# A helical minibinder on the tryptophan face of a DUF4082 domain

A tryptophan sits on one strand of the target, a DUF4082 domain-containing protein from a Saprospiraceae bacterium. Nearby are a glutamate, an aspartate and a proline, with loops filling out the site. A 65-residue minibinder meets this surface with two helices. All structures and outcomes here are computed rather than measured, so each verdict on binding is a prediction.

Target sequence: MIPKYYFILMLGILFSQCSDENSNPLESPIFSLLQSPGIKIDTVTQAANTWEYGFKFTSLVNGKLSKLGILVPDTGTYKVRLYNLSSNTLLLEQNIASKKVNTESFVSISPIEIATGTNFGVSLVADVFFNVRNANGDVFNFPITKGNIKILSFNEDPCGTNGCPFFPATSVTALIAPCVNIGFTAD

Starting binder: QSALEAELQSVQQAIMDEREELRRALDDDDDDDDDAEARRERLEFLQSLYNRVKVALFQAQAAQQ

Co-folded model of the target and the binder:
């Protein structure tokens, strides 16, 4: 009799714990940036060299990064890198397949804890990309906040086919290449 | 515009060259290498120049539309 009641109680506890899910929305800050009024997308076919392109960001809240994505004007497989810039550490290299040109491709990754106030960088290694420009002839003014993600800068450097030695150091304020994105969920 | 594009490519190449020179300077030195520090400063200048030329190119393209 007692073992039967304990079994039912234990099963009920497990079901309660298993049914708790984080319902906060998945945030994709570059997708939100591209929806900004006056953004104009250019097409860039080919660079002479392989480049590493990306952005620095911080989060306004604690959360998890669970997806990485690319949007490129070609098909193929492209290396994406995620860096902790506060600790100067490469956290992840992830190959992502672009199966259809100009179509966003995301992959799931093992979730990475994102502590508020820590600087991160995400980048793409490629020789194809497109730029975006502000339609009013204005440069971009960083930081730019989309949801809980503060975009600190866009960065690019010409590098070898394996990418730069670390996250690109050259920041740009015009003709940015927003070809890499993240999926973030607040805790 | 073609002069700005050529300048952008020139600054791009200078950045690549200066990164290689800095790498070599750091490999050959332990402490207080004035050469490595001077190369870091030049690299930072070239990176700033790259953005200024890119902004100028963007503005020149916008003015022709």
């Amino acid at each position: 009799m007692i073992p039967k009641y304990y079994f039912i109680l234990m099963l009920g506890i497990l079901f309660s714990q298993c049914s708790d899910e984080n319902s906060n929305p998945l945030e994709s800050p570059i997708f939100s940036l591209l929806q900004s009024p006056g953004i104009k997308i250019d097409t860039v076919t080919q660079a002479a060299n392989t480049w590493e392109y990306g952005f620095k960001f911080t989060s306004l809240v604690n959360g998890k990064l669970s997806k990485l994505g690319i949007l490129v004007p070609d098909t193929g497989t492209y290396k994406v890198r995620l860096y902790n810039l506060s600790s100067n550490t490469l956290l992840l290299e992830q190959n992502i397949a672009s199966k259809k040109v100009n179509t966003e491709s995301f992959v799931s990754i093992s979730p990475i804890e994102i502590a508020t106030g820590t600087n991160f960088g995400v980048s793409l290694v490629a020789d194809v990309f497109f730029n975006v420009r502000n339609a009013n002839g204005d440069v971009f003014n960083f930081p730019i906040t989309k949801g809980n993600i503060k975009i600190l800068s866009f960065n690019e450097d010409p590098c070898g086919t394996n990418g730069c030695p670390f996250f690109p150091a050259t920041s740009v304020t015009a003709l940015i290449a927003p070809c890499v994105n993240i999926g973030f969920t607040a805790d | 515009q073609s002069a700005l594009e050529a300048e952008l490519q020139s600054v791009q190449q200078a950045i690549m060259d200066e990164r290689e020179e800095l790498r070599r300077a750091l490999d050959d030195d332990d402490d207080d290498d004035d050469d490595a520090e001077a190369r870091r400063e030049r690299l930072e200048f070239l990176q700033s120049l790259y953005n200024r030329v890119k902004v100028a190119l963007f503005q020149a393209q916008a003015a022709q539309q």

Each round makes one or more replacements in the reference, meaning the best design so far.

## Around the target's Trp51 and Glu156

The first round tries Gln12Phe on the binder's first helix, where the glutamine rests against the target's Trp51 and Pro158. The predicted verdict is a large loss. The variant has no reliable pose, so its contacts are unknown. An aromatic ring can be a good partner for tryptophan, but this spot may lack room for one.

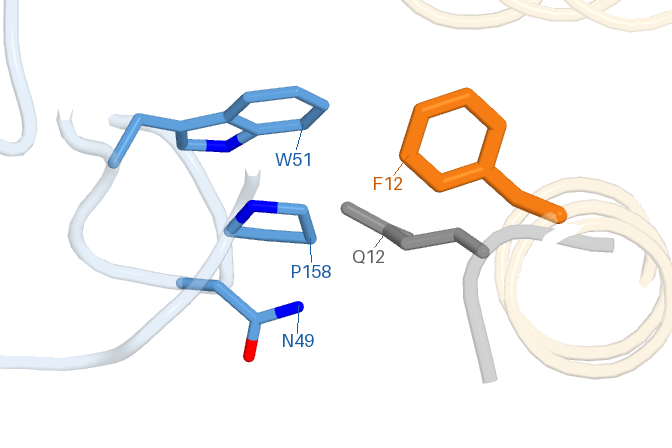
Gln12Phe beside the target's Asn49, Trp51 and Pro158, with the old side chain gray, the new one orange and target residues blue. Only one of the repeated predictions is pictured each time, with dashes for its possible hydrogen bonds; the text follows the consensus of the predictions, so the two can differ.

Tyr50Phe/Lys54Arg/Phe58Tyr alters the second helix. The binder's Tyr50 touches the target's Trp51, Thr170 and Val172 and hydrogen-bonds to Glu156. Lys54 forms a salt bridge with that glutamate, lies against Val172 and Leu175, and bonds to the Leu175 backbone. Phe58 covers the target's Arg133, Gly137, Asp138, Ala174 and Leu175. The model says the trio greatly weakens the interface, and it cannot place the binder with confidence. Losing the hydroxyl that reaches Glu156 may hurt, but the effects cannot be separated.

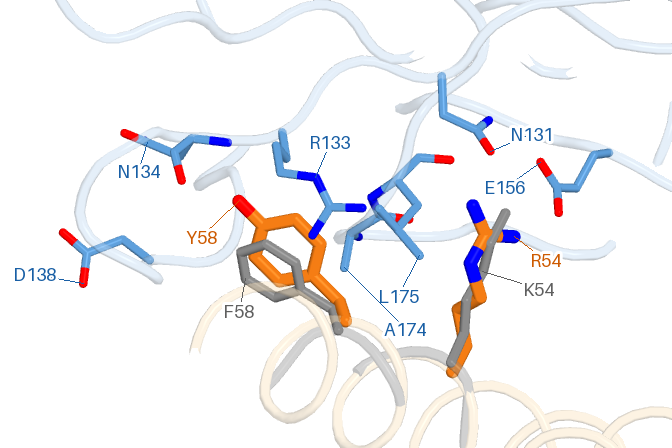
Lys54Arg and Phe58Tyr overlaid on the reference pose, near the target's Arg133, Asp138, Glu156 and Leu175.

Next comes Gln47Tyr, at a binder glutamine that leans on the target's Ala169 and Thr170. Predicted binding is sharply diminished, with no dependable pose. A broad, rigid ring may fit this loop less easily than a flexible chain.

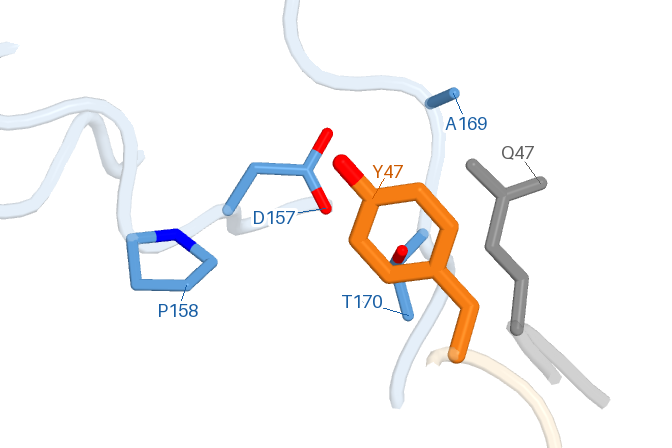
Gln47Tyr with the target's Asp157, Pro158, Ala169 and Thr170.

Gln12Asn shortens the binder side chain facing the target's Trp51 and Pro158. When it is applied, contact with the target should weaken. The pose is again uncertain. Asparagine is less comfortable in a helix than glutamine and holds its polar amide closer to the backbone, either of which could matter.

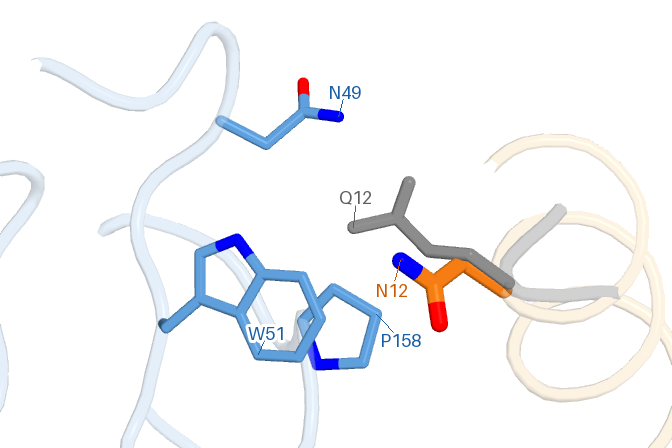
Gln12Asn next to the target's Asn49, Trp51 and Pro158.

## The Arg133 to Val139 loop

Val55Thr changes a binder valine that touches the target's Val139. With it, the binder is expected to bind much less tightly, and no convincing pose emerges. Threonine has nearly the same shape but trades a methyl for a hydroxyl, which suggests that this position needs to be nonpolar.

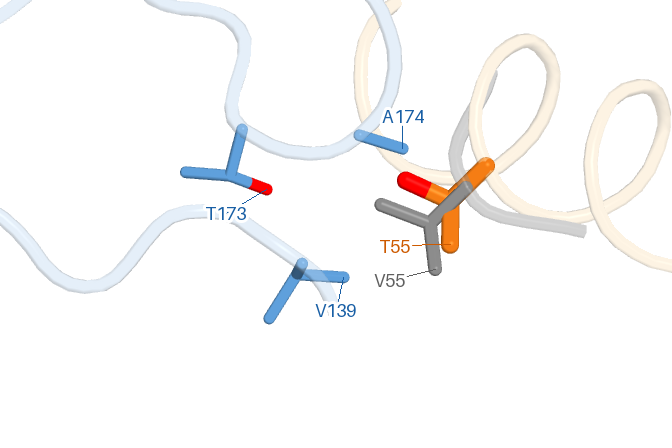
Val55Thr among the target's Val139, Thr173 and Ala174.

Gln61Glu puts a charge on the binder residue that hydrogen-bonds to the target's Arg133. What happens to predicted binding is that it goes down. The glutamate does form a salt bridge with Arg133, so the contacts do not explain the result. Perhaps the pairing fails to repay the cost of drawing a charged group out of water.

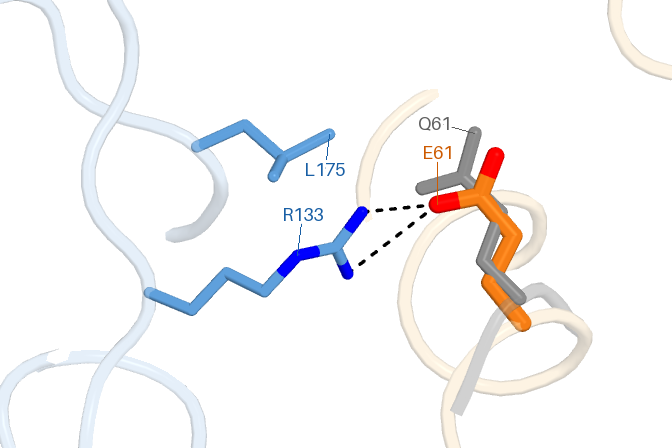
Gln61Glu with the target's Arg133 and Leu175.

## The second helix along Glu156 and Asp157

Gln47Arg revisits the binder glutamine lying on the target's Ala169 and Thr170. This round is a predicted gain, and the variant becomes the reference. Arginine keeps those contacts, hydrogen-bonds to Thr170 and forms a salt bridge with the target's Asp157. Its long, flexible chain probably lets it follow the loop while delivering a positive charge to the acid, which tyrosine cannot do.

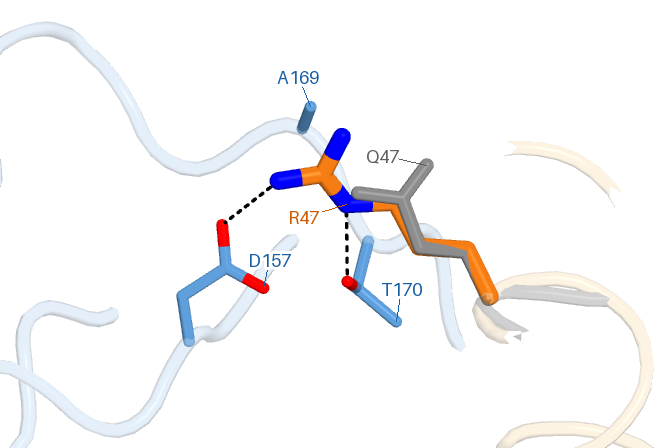
Gln47Arg with the target's Asp157, Ala169 and Thr170.

Arg47Pro/Tyr50Lys/Phe58Val replaces that arginine, the tyrosine spanning the target's Trp51 and Glu156, and the phenylalanine over Arg133, Asp138, Ala174 and Leu175. According to the model, the interface is far weaker and the binder's placement doubtful. Proline tends to break helices, the Asp157 partner is gone, and both rings are lost. Any of these could contribute.

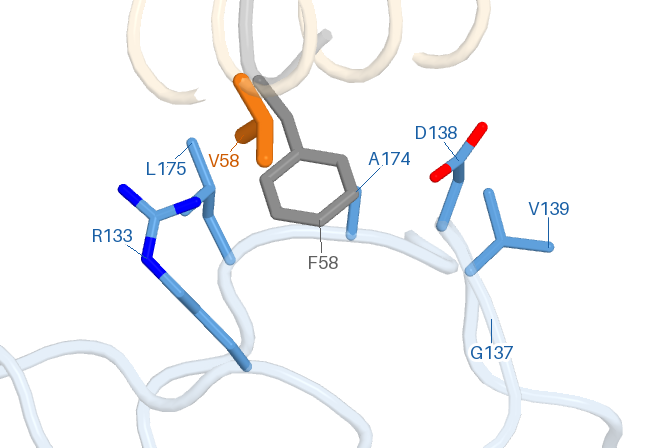
Phe58Val overlaid on the reference pose, near the target's Arg133, Asp138, Val139, Ala174 and Leu175.

Arg47Gln/Lys54Leu/Phe58Ile changes the binder's partners for the target's Asp157 and Glu156, along with the ring beside Leu175. Computed binding is greatly reduced, and no trustworthy pose is found. Neither glutamine nor leucine can form a salt bridge, and isoleucine offers less surface than phenylalanine, though the round singles out no one cause.

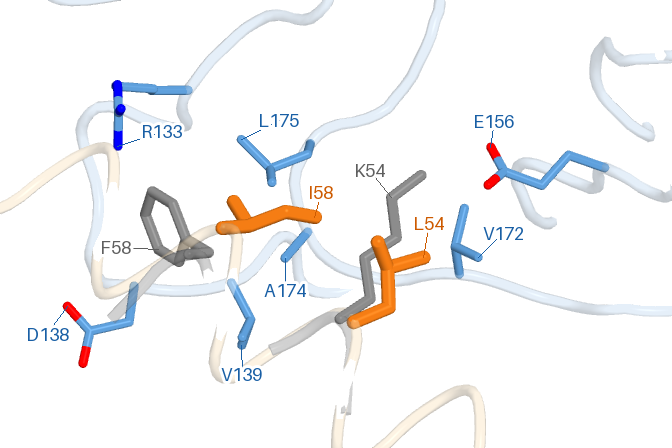
Lys54Leu and Phe58Ile overlaid on the reference pose, near the target's Arg133, Glu156, Val172 and Leu175.

## The first helix along Pro158

Arg19Asn replaces a binder arginine that, in the starting model, pairs with the target's Asp157 and hydrogen-bonds to the Pro158 backbone. Once it is applied, contact should weaken considerably. The model settles on no firm pose. In this setting, the shorter, neutral side chain may be unable to make up for arginine's reach and charge.

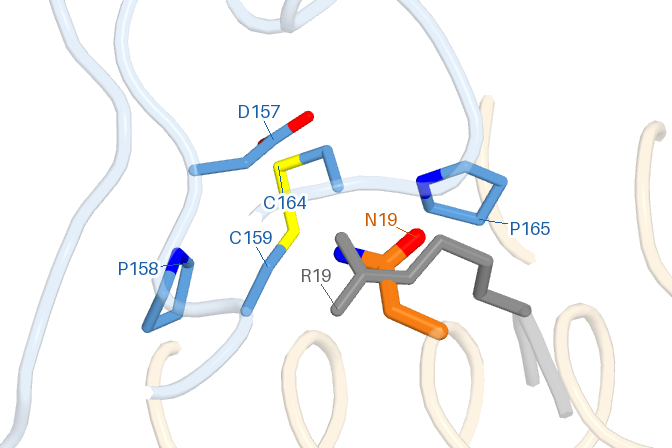
Arg19Asn with the target's Asp157, Pro158, Cys159 and Pro165.

Gln12Ala trims a binder glutamine that, in the current reference, touches only the target's Trp51. The binder is now expected to bind much more tightly, and this variant takes over as the reference. Alanine still meets Trp51, and the binder's Arg19 gains contact with the target's Pro165. A small, nonpolar, helix-friendly residue may let the helix settle more closely. That reading fits both the bulky phenylalanine and the polar asparagine faring poorly.

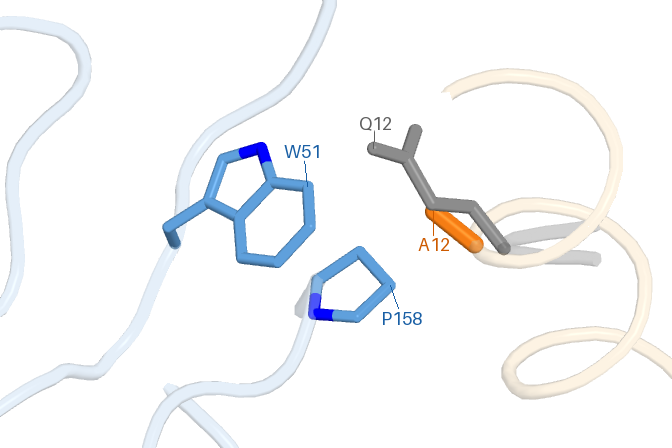
Gln12Ala beside the target's Trp51 and Pro158.

Met16Phe swaps out a binder methionine nestled against the target's Pro158 and Cys159. Predicted binding drops. The ring only grazes Pro158, and the binder's Arg19 loses its contact with Pro165. With these neighbours, a rigid ring seems to fit less well than pliable methionine.

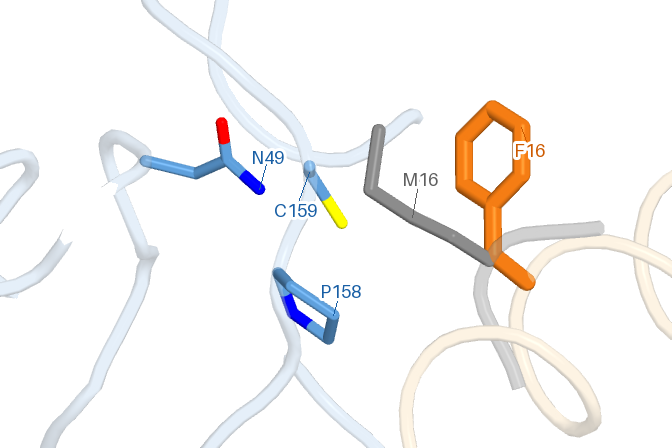
Met16Phe near the target's Asn49, Pro158 and Cys159.

## Between Glu156 and Leu175

Lys54Arg now appears alone. The binder's lysine pairs with the target's Glu156, lies along Val172 and Leu175, and hydrogen-bonds to the Leu175 backbone. The computed verdict is a heavy loss, without a credible pose. Since the charge is preserved, shape is the likely issue: arginine's wide, flat tip may not fit where lysine's compact one does.

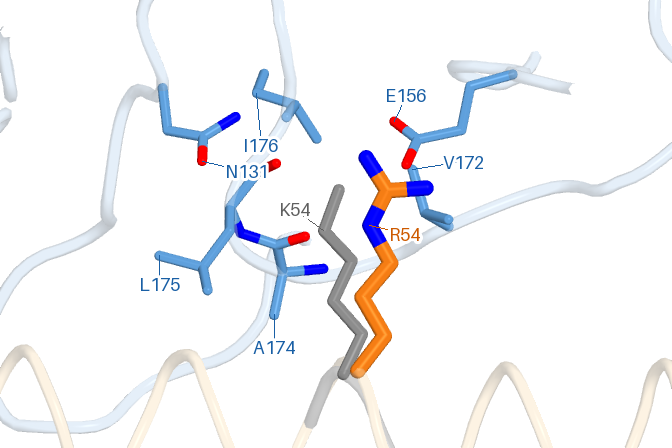
Lys54Arg overlaid on the reference pose, among the target's Asn131, Glu156, Val172 and Leu175.

Lys54Tyr puts a ring at the same binder position, between the target's Glu156 and Leu175. The model predicts a much weaker interface and leaves the pose unresolved. Tyrosine adds bulk and removes the charge, consistent with a site that needs a slender cation.

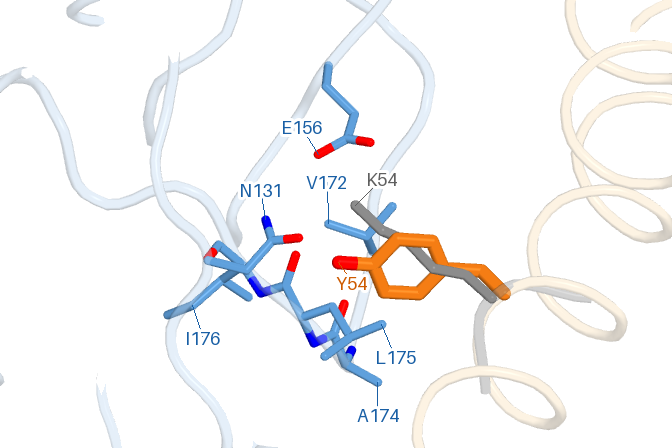
Lys54Tyr overlaid on the reference pose, among the target's Asn131, Glu156, Val172 and Leu175.

## The Cys159 to Thr173 loop

Met16Phe/Arg19Asn/Asn51Ser involves both helices. The binder's Met16 touches the target's Pro158 and Cys159, while Arg19 bonds to the Pro158 backbone and touches Pro165. The binder's Asn51 rests on the target's Val172 and hydrogen-bonds to Thr173, including its backbone. Predicted binding is enhanced, and all three replacements enter the reference.

Phe16 now lies across the target's Pro158, Cys159 and Gly160. Asn19 hydrogen-bonds to Asp157 and the Pro158 backbone and touches Cys159 and Pro165, while Ser51 bonds to the Ser171 backbone. Unchanged binder residues join in: Ile15 meets Pro158, Glu20 bonds to the Gly160 backbone, and Leu22 reaches Pro165. Arg47 gives up its hydrogen bond to Thr170.

Met16Phe and Arg19Asn each lost ground alone, the latter before Ala12 was present. Shorter side chains at 19 and 51 may let the binder shift enough to seat the ring, but no single replacement can take the credit.

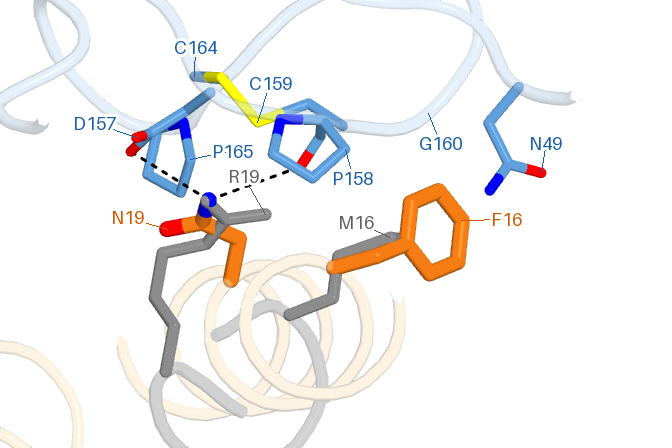
Met16Phe and Arg19Asn along the target's Asp157, Pro158, Cys159, Gly160 and Pro165.

## What this target wants

The best design overall carries Gln12Ala/Met16Phe/Arg19Asn/Gln47Arg/Asn51Ser. Its interface is modelled with confidence, and its predicted binding is far better than the starting binder's.

Final binder: QSALEAELQSVAQAIFDENEELRRALDDDDDDDDDAEARRERLEFLRSLYSRVKVALFQAQAAQQ

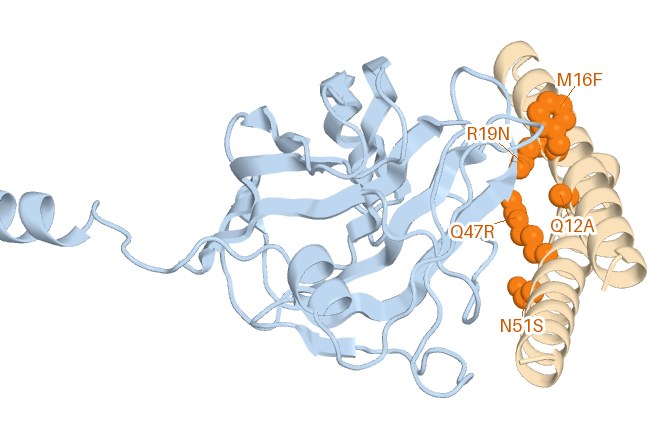
The final complex, with the target pale blue, the binder pale orange and side chains that differ from the start as orange spheres.

On the binder's first helix, the predictions favor a small nonpolar residue at 12, against the target's Trp51. They favor Phe16 and Asn19 along the Pro158 loop as a set with Ser51 on the second helix. The binder's Leu22, Arg23 and Leu26 extend this contact to the target's Pro165 and Phe166.

On the second helix, they favor positive charges facing the target's acids: arginine at 47 for Asp157, and specifically lysine at 54 for Glu156. Valine beats threonine at 55, and neutral glutamine beats glutamate at 61. The binder's Tyr50 and Phe58 make broad contacts and look worth keeping, though neither was changed alone.

The predictions argue against rings at 12, 47 and 54, asparagine at 12, and introducing Phe16 or Asn19 in isolation. They also caution against assuming that a similar side chain is safe, or that a new salt bridge will help.